# Substitutions in a Nanobody Designed Against Mycoredoxin

The target was mycoredoxin: MAEATKLYGTSWCPHTSRSRSILDRQKVPYTWFDIERDPSACAFVERTNRGNRSVPTIVFPDGSILVEPADFDLIQKCQEVNK

The starting nanobody, numbered sequentially like the target, was: EVQLVESGGGVVQPGGSLRLSCAASGSISDVINMAWYRQAPGKQRELVALIYSDGVTNSADSVKGRFTISRVNAKDTVYLQMNSLRPEDTALYYCYMNQWRGDRKVNYWGQGTLVTVSS

The predicted pose of the binder on its target:
Amino acid sequence: MAEATKLYGTSWCPHTSRSRSILDRQKVPYTWFDIERDPSACAFVERTNRGNRSVPTIVFPDGSILVEPADFDLIQKCQEVNK
Amino acid sequence: EVQLVESGGGVVQPGGSLRLSCAASGSISDVINMAWYRQAPGKQRELVALIYSDGVTNSADSVKGRFTISRVNAKDTVYLQMNSLRPEDTALYYCYMNQWRGDRKVNYWGQGTLVTVSS
Repeated sequence: MAEATKLYGTSWCPHTSRSRSILDRQKVPYTWFDIERDPSACAFVERTNRGNRSVPTIVFPDGSILVEPADFDLIQKCQEVNK
Repeated sequence: EVQLVESGGGVVQPGGSLRLSCAASGSISDVINMAWYRQAPGKQRELVALIYSDGVTNSADSVKGRFTISRVNAKDTVYLQMNSLRPEDTALYYCYMNQWRGDRKVNYWGQGTLVTVSS
């Protein structure tokens, strides 16, 4: 099965909130992972970011990852993977 | 099937203005957004500006204050007003549309219109 986009972050992070809004407006379905409540998600983010809890971290179905992306870079990525 | 046809490109001096148009036709039903991309020689194609179906817009920082994307309600036509043009804006400009086709999202691209900014 094709995997949905995965968005890792925290509910208190404004950058995470903006990224969720961008995915919503771009109609990109995603699974939300709160790294404060999911130890496996936190470990993944730390592993991906050389030990840092860098949020948001966004994993797309093609396997590419964006970390703390600028809003317009995230928008452009969403338009490329709208399948 | 959707076709996007761009027009309005040309040669202009630095500081000049151009207005690009993109007319969409075909099986248009549930548009999510329309946008303009550009590609300069030797560079990757980049998003310039987009407009959602409700009229909300976003623009790249490099063109903010100079380029304005707009759309006429009830028409499937989008415009890019390009002011204060610079040599760096020289590129092939592409129209883009994202829409629902059934339960899938589909992207459409135009063939591009060339903008050359030179003195």

All structures and changes in binding described here were predicted by computation, not measured in the laboratory.

## Trial 1: Ser59Val/Lys105Arg

In the starting nanobody, which served as the first template, Ser59 in CDR2 only grazed target Phe72, and Lys105 in CDR3 rested against target Asn82. All told, the Ser59Val/Lys105Arg variant was predicted to bind more weakly. It could not be placed reliably on the target, so no contacts explained the decline.

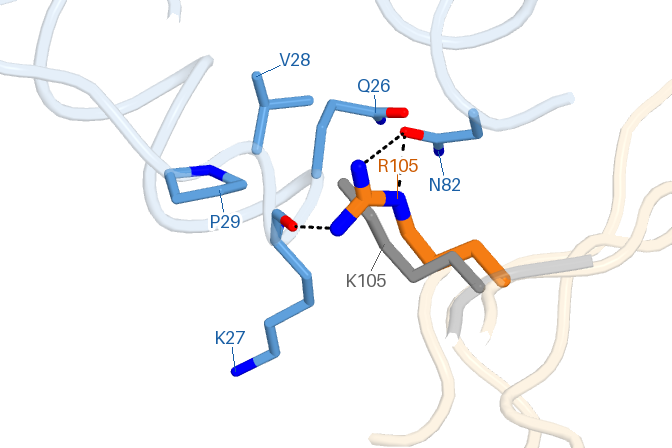
Lys105Arg near target Gln26, Lys27 and Asn82, with the old side chain gray, the new one orange and target residues blue. These views use one predicted model apiece and draw its polar contacts as dashes; the text follows the consensus of the predictions, so the two can differ.

## Trial 2: Asn33Tyr/Tyr96Phe

Asn33 in CDR1 hydrogen-bonded to target Gln79, while Tyr96 in CDR3 lay against that glutamine and bonded to its backbone. On evaluation, Asn33Tyr/Tyr96Phe was predicted to bind far more weakly than the template. No dependable complex emerged. Replacing a small amide with a ring and removing a hydroxyl may have disturbed both bonds.

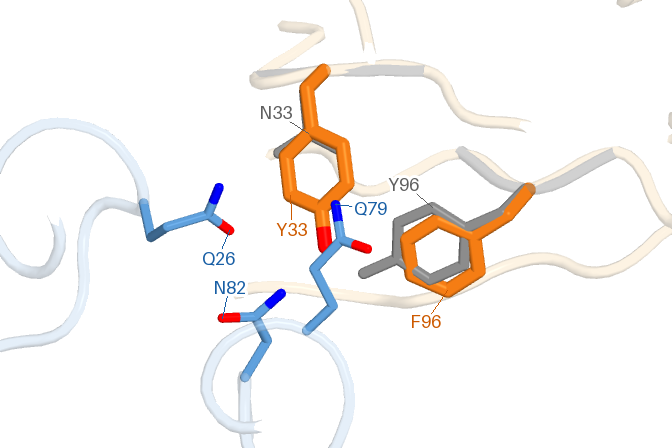
Asn33Tyr/Tyr96Phe laid onto the template's pose, near target Gln26, Gln79 and Asn82.

## Trial 3: Val56Glu/Asn107Asp

Val56 in CDR2 leaned on target Arg25, and Asn107 in CDR3 hydrogen-bonded to the target's Asn82 and Gln79 backbone. The binder with Val56Glu/Asn107Asp was predicted to underperform the template by a wide margin. Its position was uncertain, and the cost could not be assigned to either new carboxylate.

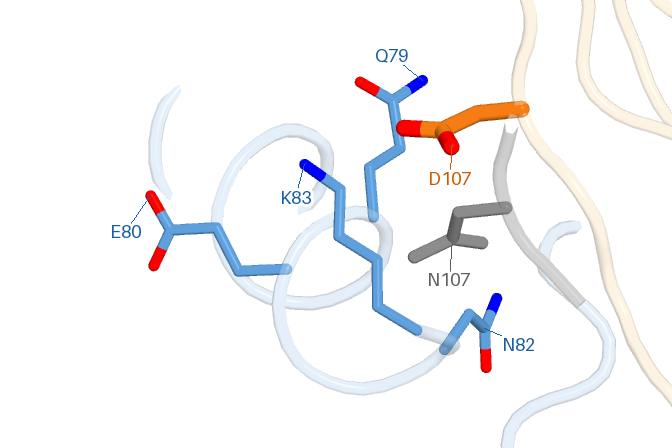
Asn107Asp near target Gln79, Glu80, Asn82 and Lys83.

## Trial 4: Asp54Trp

Asp54 in CDR2 formed a salt bridge with target Arg25. Introducing Asp54Trp produced a steep decline in predicted binding. The new contacts were unresolved, but a bulky, neutral indole cannot form a salt bridge, so lost charge pairing or crowding was a plausible cause.

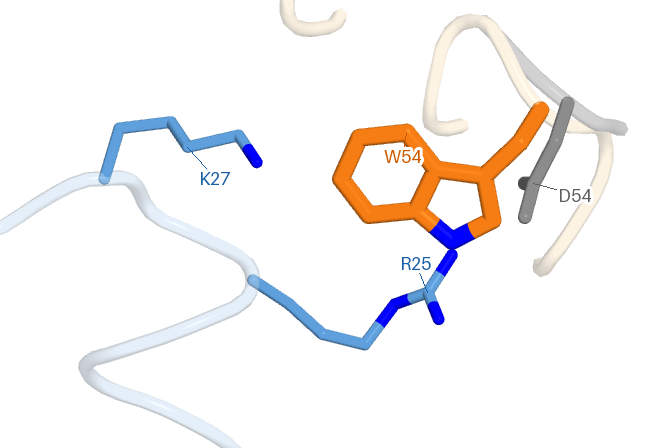
Asp54Trp laid onto the template's pose, near target Arg25 and Lys27.

## Trial 5: Val56Phe/Tyr96Asn

Val56Phe enlarged the binder side chain touching target Arg25, while Tyr96Asn shortened the one reaching the backbone of target Gln79. Overall, the variant was predicted to bind much more weakly. It had no well-defined placement; crowding at position 56 and insufficient reach at 96 were both possible.

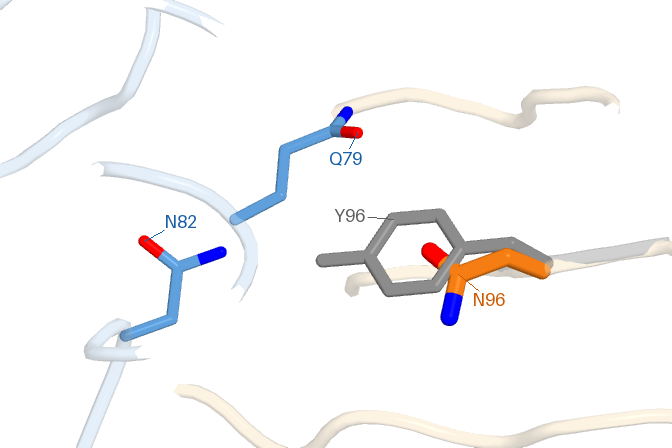
Tyr96Asn laid onto the template's pose, near target Gln79 and Asn82.

## Trial 6: Tyr96Gln/Lys105Arg

Tyr96Gln/Lys105Arg replaced the CDR3 tyrosine bonded to the backbone of target Gln79 and the lysine resting on target Asn82. When evaluated, this binder was predicted to bind more strongly than the template, and it became the new template.

Gln96 hydrogen-bonded to target Gln79, and Arg105 to the target backbone at Gln26, Cys78 and Val81. Binder Asn33 and Asn98 gained bonds to target Gln26; Asn98 also gained one to target Gln79, while binder Tyr37 lost its own. Arginine can donate hydrogen bonds to several carbonyls at once, which probably suited this site. Yet it had accompanied a decline in trial 1, so its partner substitution evidently mattered.

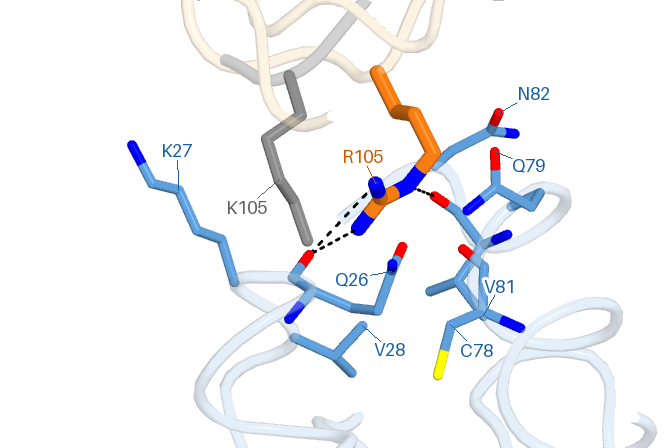
Lys105Arg near target Gln26, Cys78, Gln79 and Val81.

## Trial 7: Tyr52Asp

Tyr52 in CDR2 lay against target Arg25 and hydrogen-bonded to target Gln26. The binder with Tyr52Asp was predicted to fall far short of the template. No reliable complex was obtained. A negative charge near the arginine apparently could not replace the ring's surface and reach.

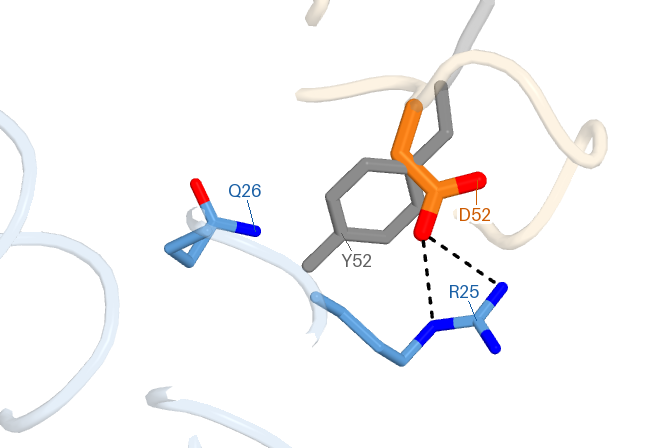
Tyr52Asp beside target Arg25 and Gln26.

## Trial 8: Asp54Glu/Arg105Met

Binder Asp54 paired with target Arg25, and binder Arg105 bonded to the target backbone at Gln26, Cys78 and Val81. Introducing Asp54Glu/Arg105Met brought a large drop in predicted binding. The geometry was undetermined. Methionine's side chain cannot donate hydrogen bonds, a likely liability, although the longer acid may also have contributed.

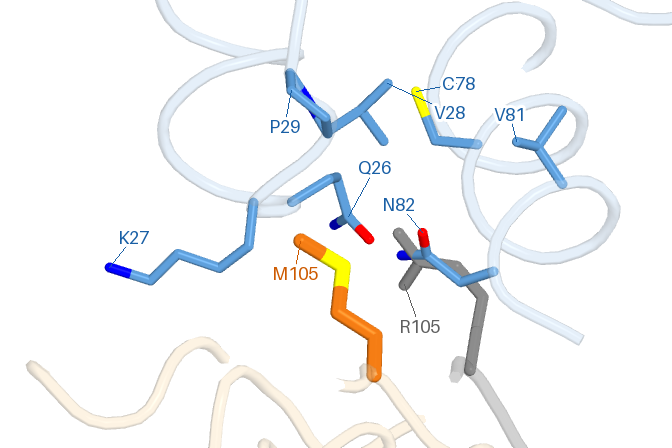
Arg105Met near target Gln26, Cys78 and Val81.

## Trial 9: Trp100Tyr

In the template, Trp100 in CDR3 rested on target Lys83. All told, the Trp100Tyr variant was predicted to bind more strongly, and it was carried forward.

Tyr100 hydrogen-bonded to the backbone of target Lys27 and Val81 and nestled against target Lys27, Asn82 and Lys83. Nearby bonds rearranged: binder Arg105 gained one to target Gln26, and binder Asp103 paired backbone to backbone with target Lys83. The smaller, hydroxyl-bearing ring probably fitted better between these two target loops.

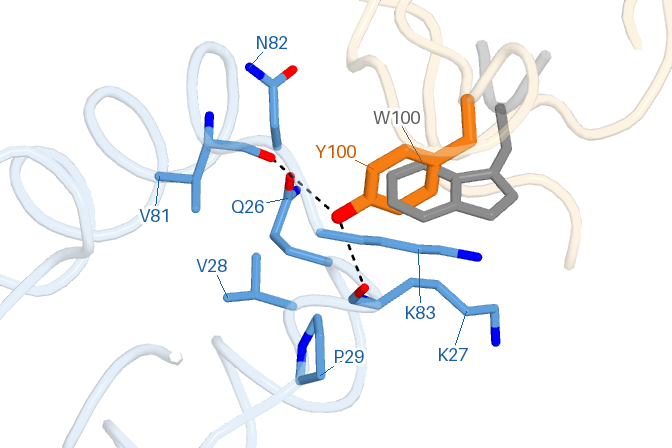
Trp100Tyr among target Lys27, Val81, Asn82 and Lys83.

## Trial 10: Asn58Arg/Asn107His

Asn58 in CDR2 touched Phe72 and Ile75 on a target helix, and binder Asn107 bonded to the backbone of target Gln79. On evaluation, Asn58Arg/Asn107His was predicted to bind far more weakly than the template. Its placement was unreliable. A long, charged arginine may have suited the hydrophobic patch poorly, but its effect was not isolated.

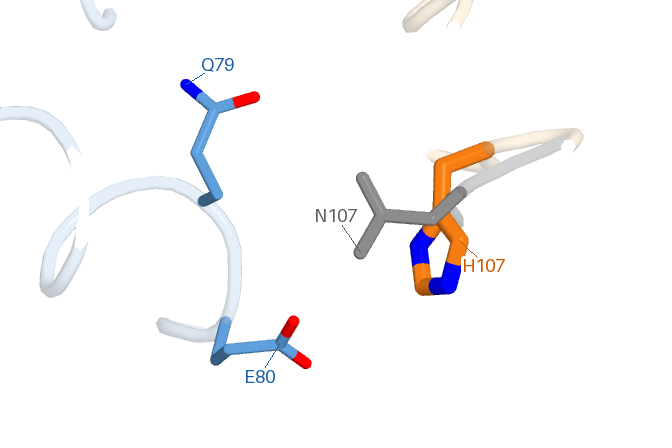
Asn107His laid onto the template's pose, near target Gln79 and Glu80.

## Trial 11: Arg105Tyr/Asn107His

Binder Arg105 hydrogen-bonded to target Gln26, Cys78 and Asn82, and binder Asn107 to the backbone of target Gln79. The binder with Arg105Tyr/Asn107His was predicted to underperform the template.

Tyr105 and His107 bonded to the target backbone at Lys27 and Asn82, respectively. However, binder Asn98 lost its bond to the backbone of target Gln79, and binder Tyr100 its bond to target Lys27. The new contacts apparently did not compensate for the disrupted network.

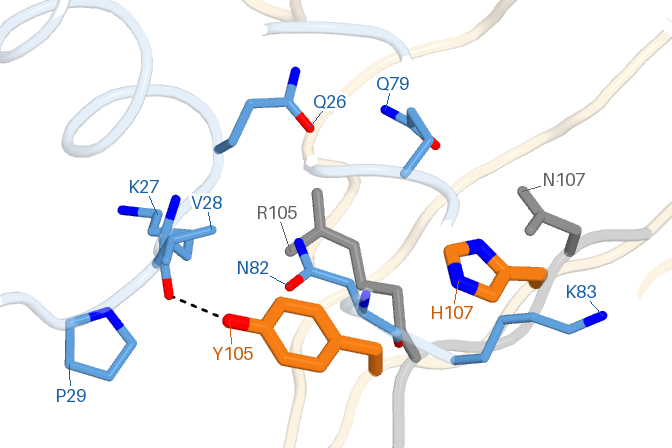
Arg105Tyr/Asn107His near target Lys27, Gln79, Asn82 and Lys83.

## Trial 12: Tyr52Phe

Binder Tyr52 offered its ring to target Arg25 and a hydrogen bond to target Gln26. Introducing Tyr52Phe caused a sharp decline in predicted binding. Although the complex could not be modelled with confidence, only the hydroxyl had been removed, suggesting that its hydrogen bond was important.

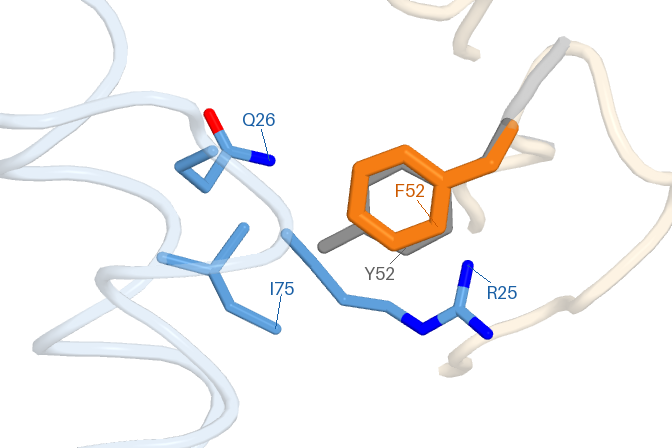
Tyr52Phe laid onto the template's pose, near target Arg25, Gln26 and Ile75.

## Trial 13: Tyr52Leu/Asn107Pro

Tyr52Leu/Asn107Pro replaced binder residues bonded to target Gln26 and the backbone of target Gln79, respectively. Taken together, the substitutions were predicted to weaken binding greatly. No trustworthy structure resulted. Neither new side chain can hydrogen-bond, and proline may also have distorted CDR3.

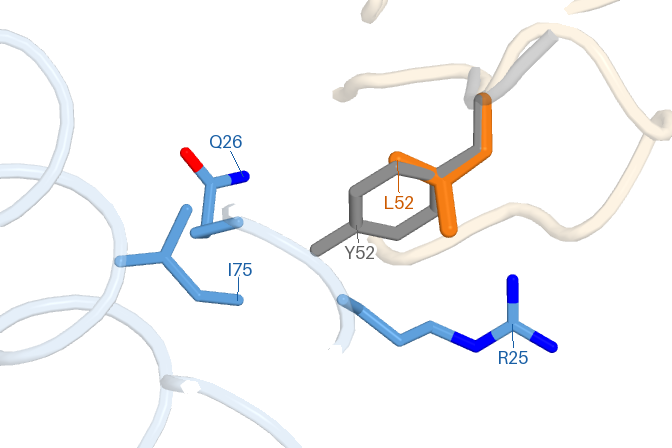
Tyr52Leu laid onto the template's pose, near target Arg25, Gln26 and Ile75.

## Trial 14: Tyr100Ile/Arg105Leu

Binder Tyr100 and Arg105 together bonded to the target backbone at Gln26, Lys27, Cys78 and Val81. Once evaluated, Tyr100Ile/Arg105Leu was expected to bind more weakly than the template.

Ile100 simply rested on target Lys27, and Leu105 on target Asn82. Framework residues Tyr37 and Leu47 regained hydrogen bonds to the target, but these and the aliphatic contacts were seemingly a poor exchange for the polar CDR3 network.

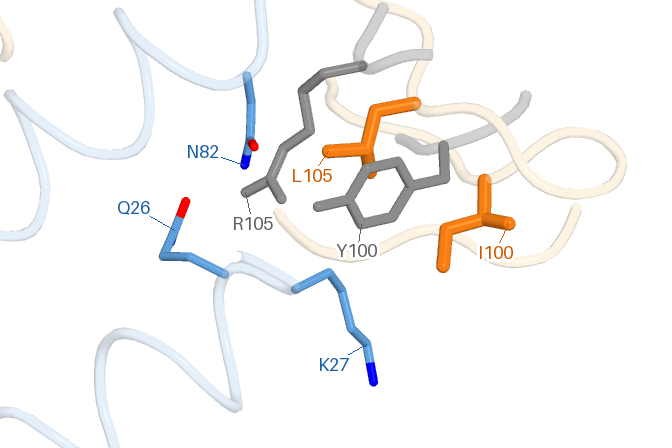
Tyr100Ile/Arg105Leu near target Gln26, Lys27 and Asn82, with the template laid onto the variant's pose.

## Trial 15: Arg105Lys

Arg105Lys exchanged a guanidinium for an amine in the binder residue linking target Gln26 and Cys78 and touching target Gln79 and Val81. This binder was predicted to trail the template.

Lys105 still bonded to the backbone of target Gln26 and Cys78, but lacked arginine's packing and its additional bond to Gln26. Binder Asn98 and Tyr100 also lost bonds. Arginine's broad, flat tip therefore seemed to matter beyond its charge.

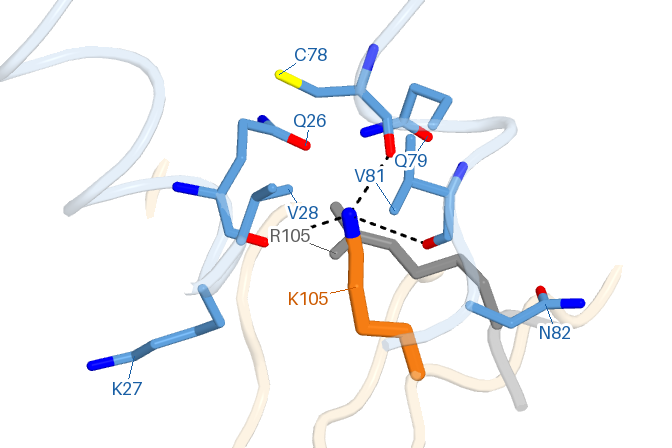
Arg105Lys near target Gln26, Cys78, Gln79 and Asn82.

## Trial 16: Tyr52Phe/Val56Tyr

Binder Tyr52 and Val56 both touched target Arg25, with Tyr52 also bonding to target Gln26. Introducing Tyr52Phe/Val56Tyr gave a large loss of predicted binding. The contacts were indeterminate, but a tyrosine at 56 evidently did not rescue the hydroxyl loss examined in trial 12.

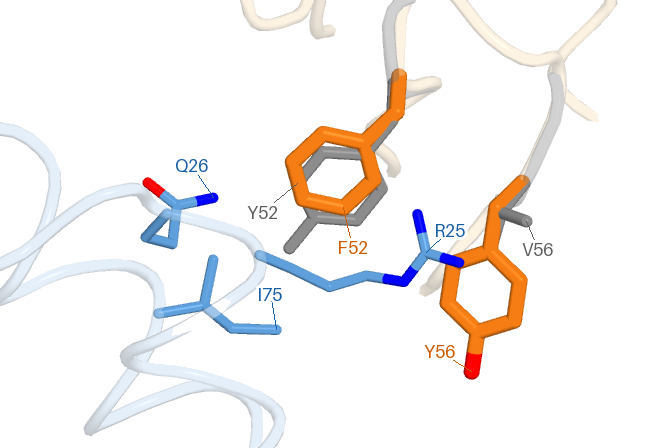
Tyr52Phe/Val56Tyr laid onto the template's pose, near target Arg25, Gln26 and Ile75.

## Trial 17: Asp54Glu/Gly102Thr

Binder Asp54 was paired with target Arg25, while Gly102 in CDR3 brushed target Lys83. On balance, the Asp54Glu/Gly102Thr variant was predicted to bind more weakly.

Glu54 kept the salt bridge, Thr102 made no consistent contact, and binder Asn98 and Tyr100 lost bonds to the target backbone. The longer acid may have shifted the binder, or losing glycine's flexibility may have reshaped CDR3.

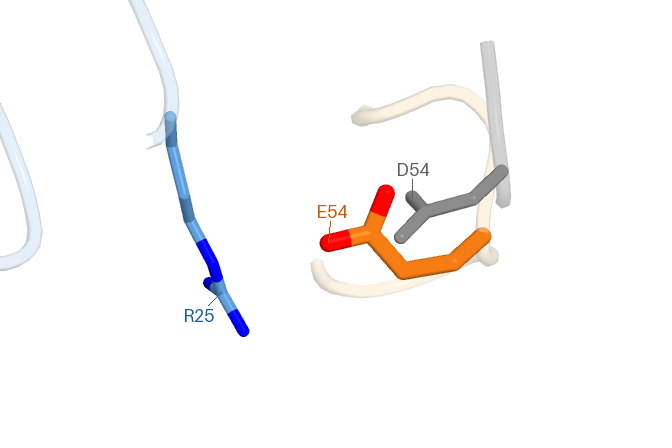
Asp54Glu beside target Arg25.

## Trial 18: Asn98Leu/Asn107Asp

Asn98 and Asn107 in CDR3 both hydrogen-bonded to the backbone of target Gln79. On evaluation, Asn98Leu/Asn107Asp was predicted to bind more strongly than the template, which it replaced.

Asp107 formed a salt bridge with target Lys83, whereas Leu98 made only glancing contacts. Binder Tyr37 recovered its bond to target Gln79, and binder Tyr100 lost its bond to target Lys27. The charge pair plausibly helped, but neither substitution was tested alone, and Asn107Asp had accompanied a large decline in trial 3, with a different partner and template.

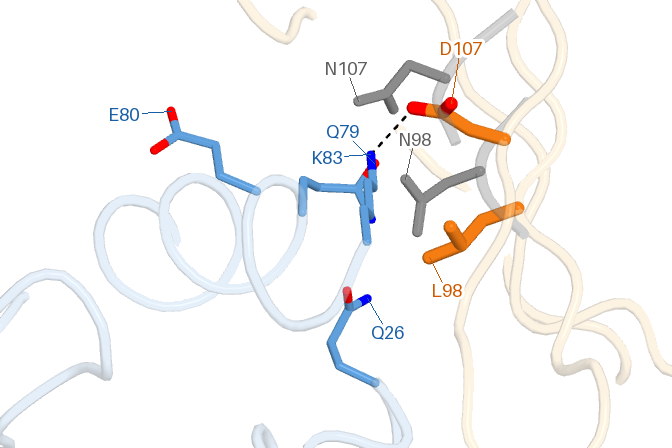
Asn98Leu/Asn107Asp near target Gln26, Gln79 and Lys83.

## Trial 19: Tyr100Phe

Binder Tyr100 now only lay against target Lys27. The binder with Tyr100Phe was predicted to roughly match the template, which was retained. Phe100 made the same contact, suggesting that the hydroxyl contributed little in this setting.

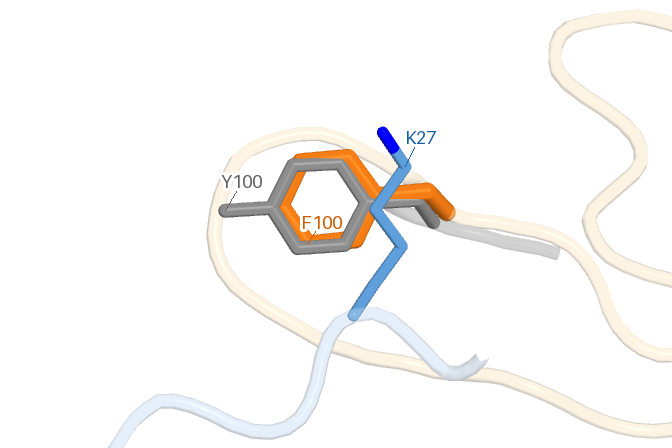
Tyr100Phe beside target Lys27.

## The final design

The best design came from trial 18 and carried Tyr96Gln/Asn98Leu/Trp100Tyr/Lys105Arg/Asn107Asp, all in CDR3. It was predicted to bind far more strongly than the starting nanobody, with moderate confidence in the modelled interface.

Its sequence was: EVQLVESGGGVVQPGGSLRLSCAASGSISDVINMAWYRQAPGKQRELVALIYSDGVTNSADSVKGRFTISRVNAKDTVYLQMNSLRPEDTALYYCQMLQYRGDRRVDYWGQGTLVTVSS

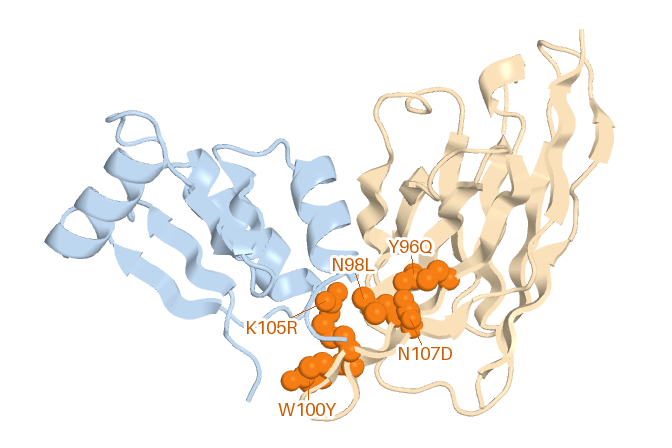
The final complex, with the target pale blue, the binder pale orange and side chains that differ from the start as orange spheres.

## What the target wants from a binder

In CDR2, the predictions favored Tyr52, with its hydroxyl available to target Gln26, and a short acid at 54 beside target Arg25. Binder Leu47, Leu50, Asn58 and Ala60 covered the target's Phe72 and Ile75 patch, although only position 58 was varied. Polar binder residues Asn33, Tyr37 and Gln96 all bonded to target Gln79.

In CDR3, the predictions favored arginine at 105 to link the target backbone at Gln26, Cys78 and Val81. Tyrosine or phenylalanine at 100 served against target Lys27, and aspartate at 107, accompanied by Leu98, paired with target Lys83.

The clearest binder changes to avoid were removing the Tyr52 hydroxyl, placing tryptophan at 54 and exchanging Arg105 for lysine. The predictions also disfavored larger residues at 33, 56 and 58, though that evidence came only from paired substitutions.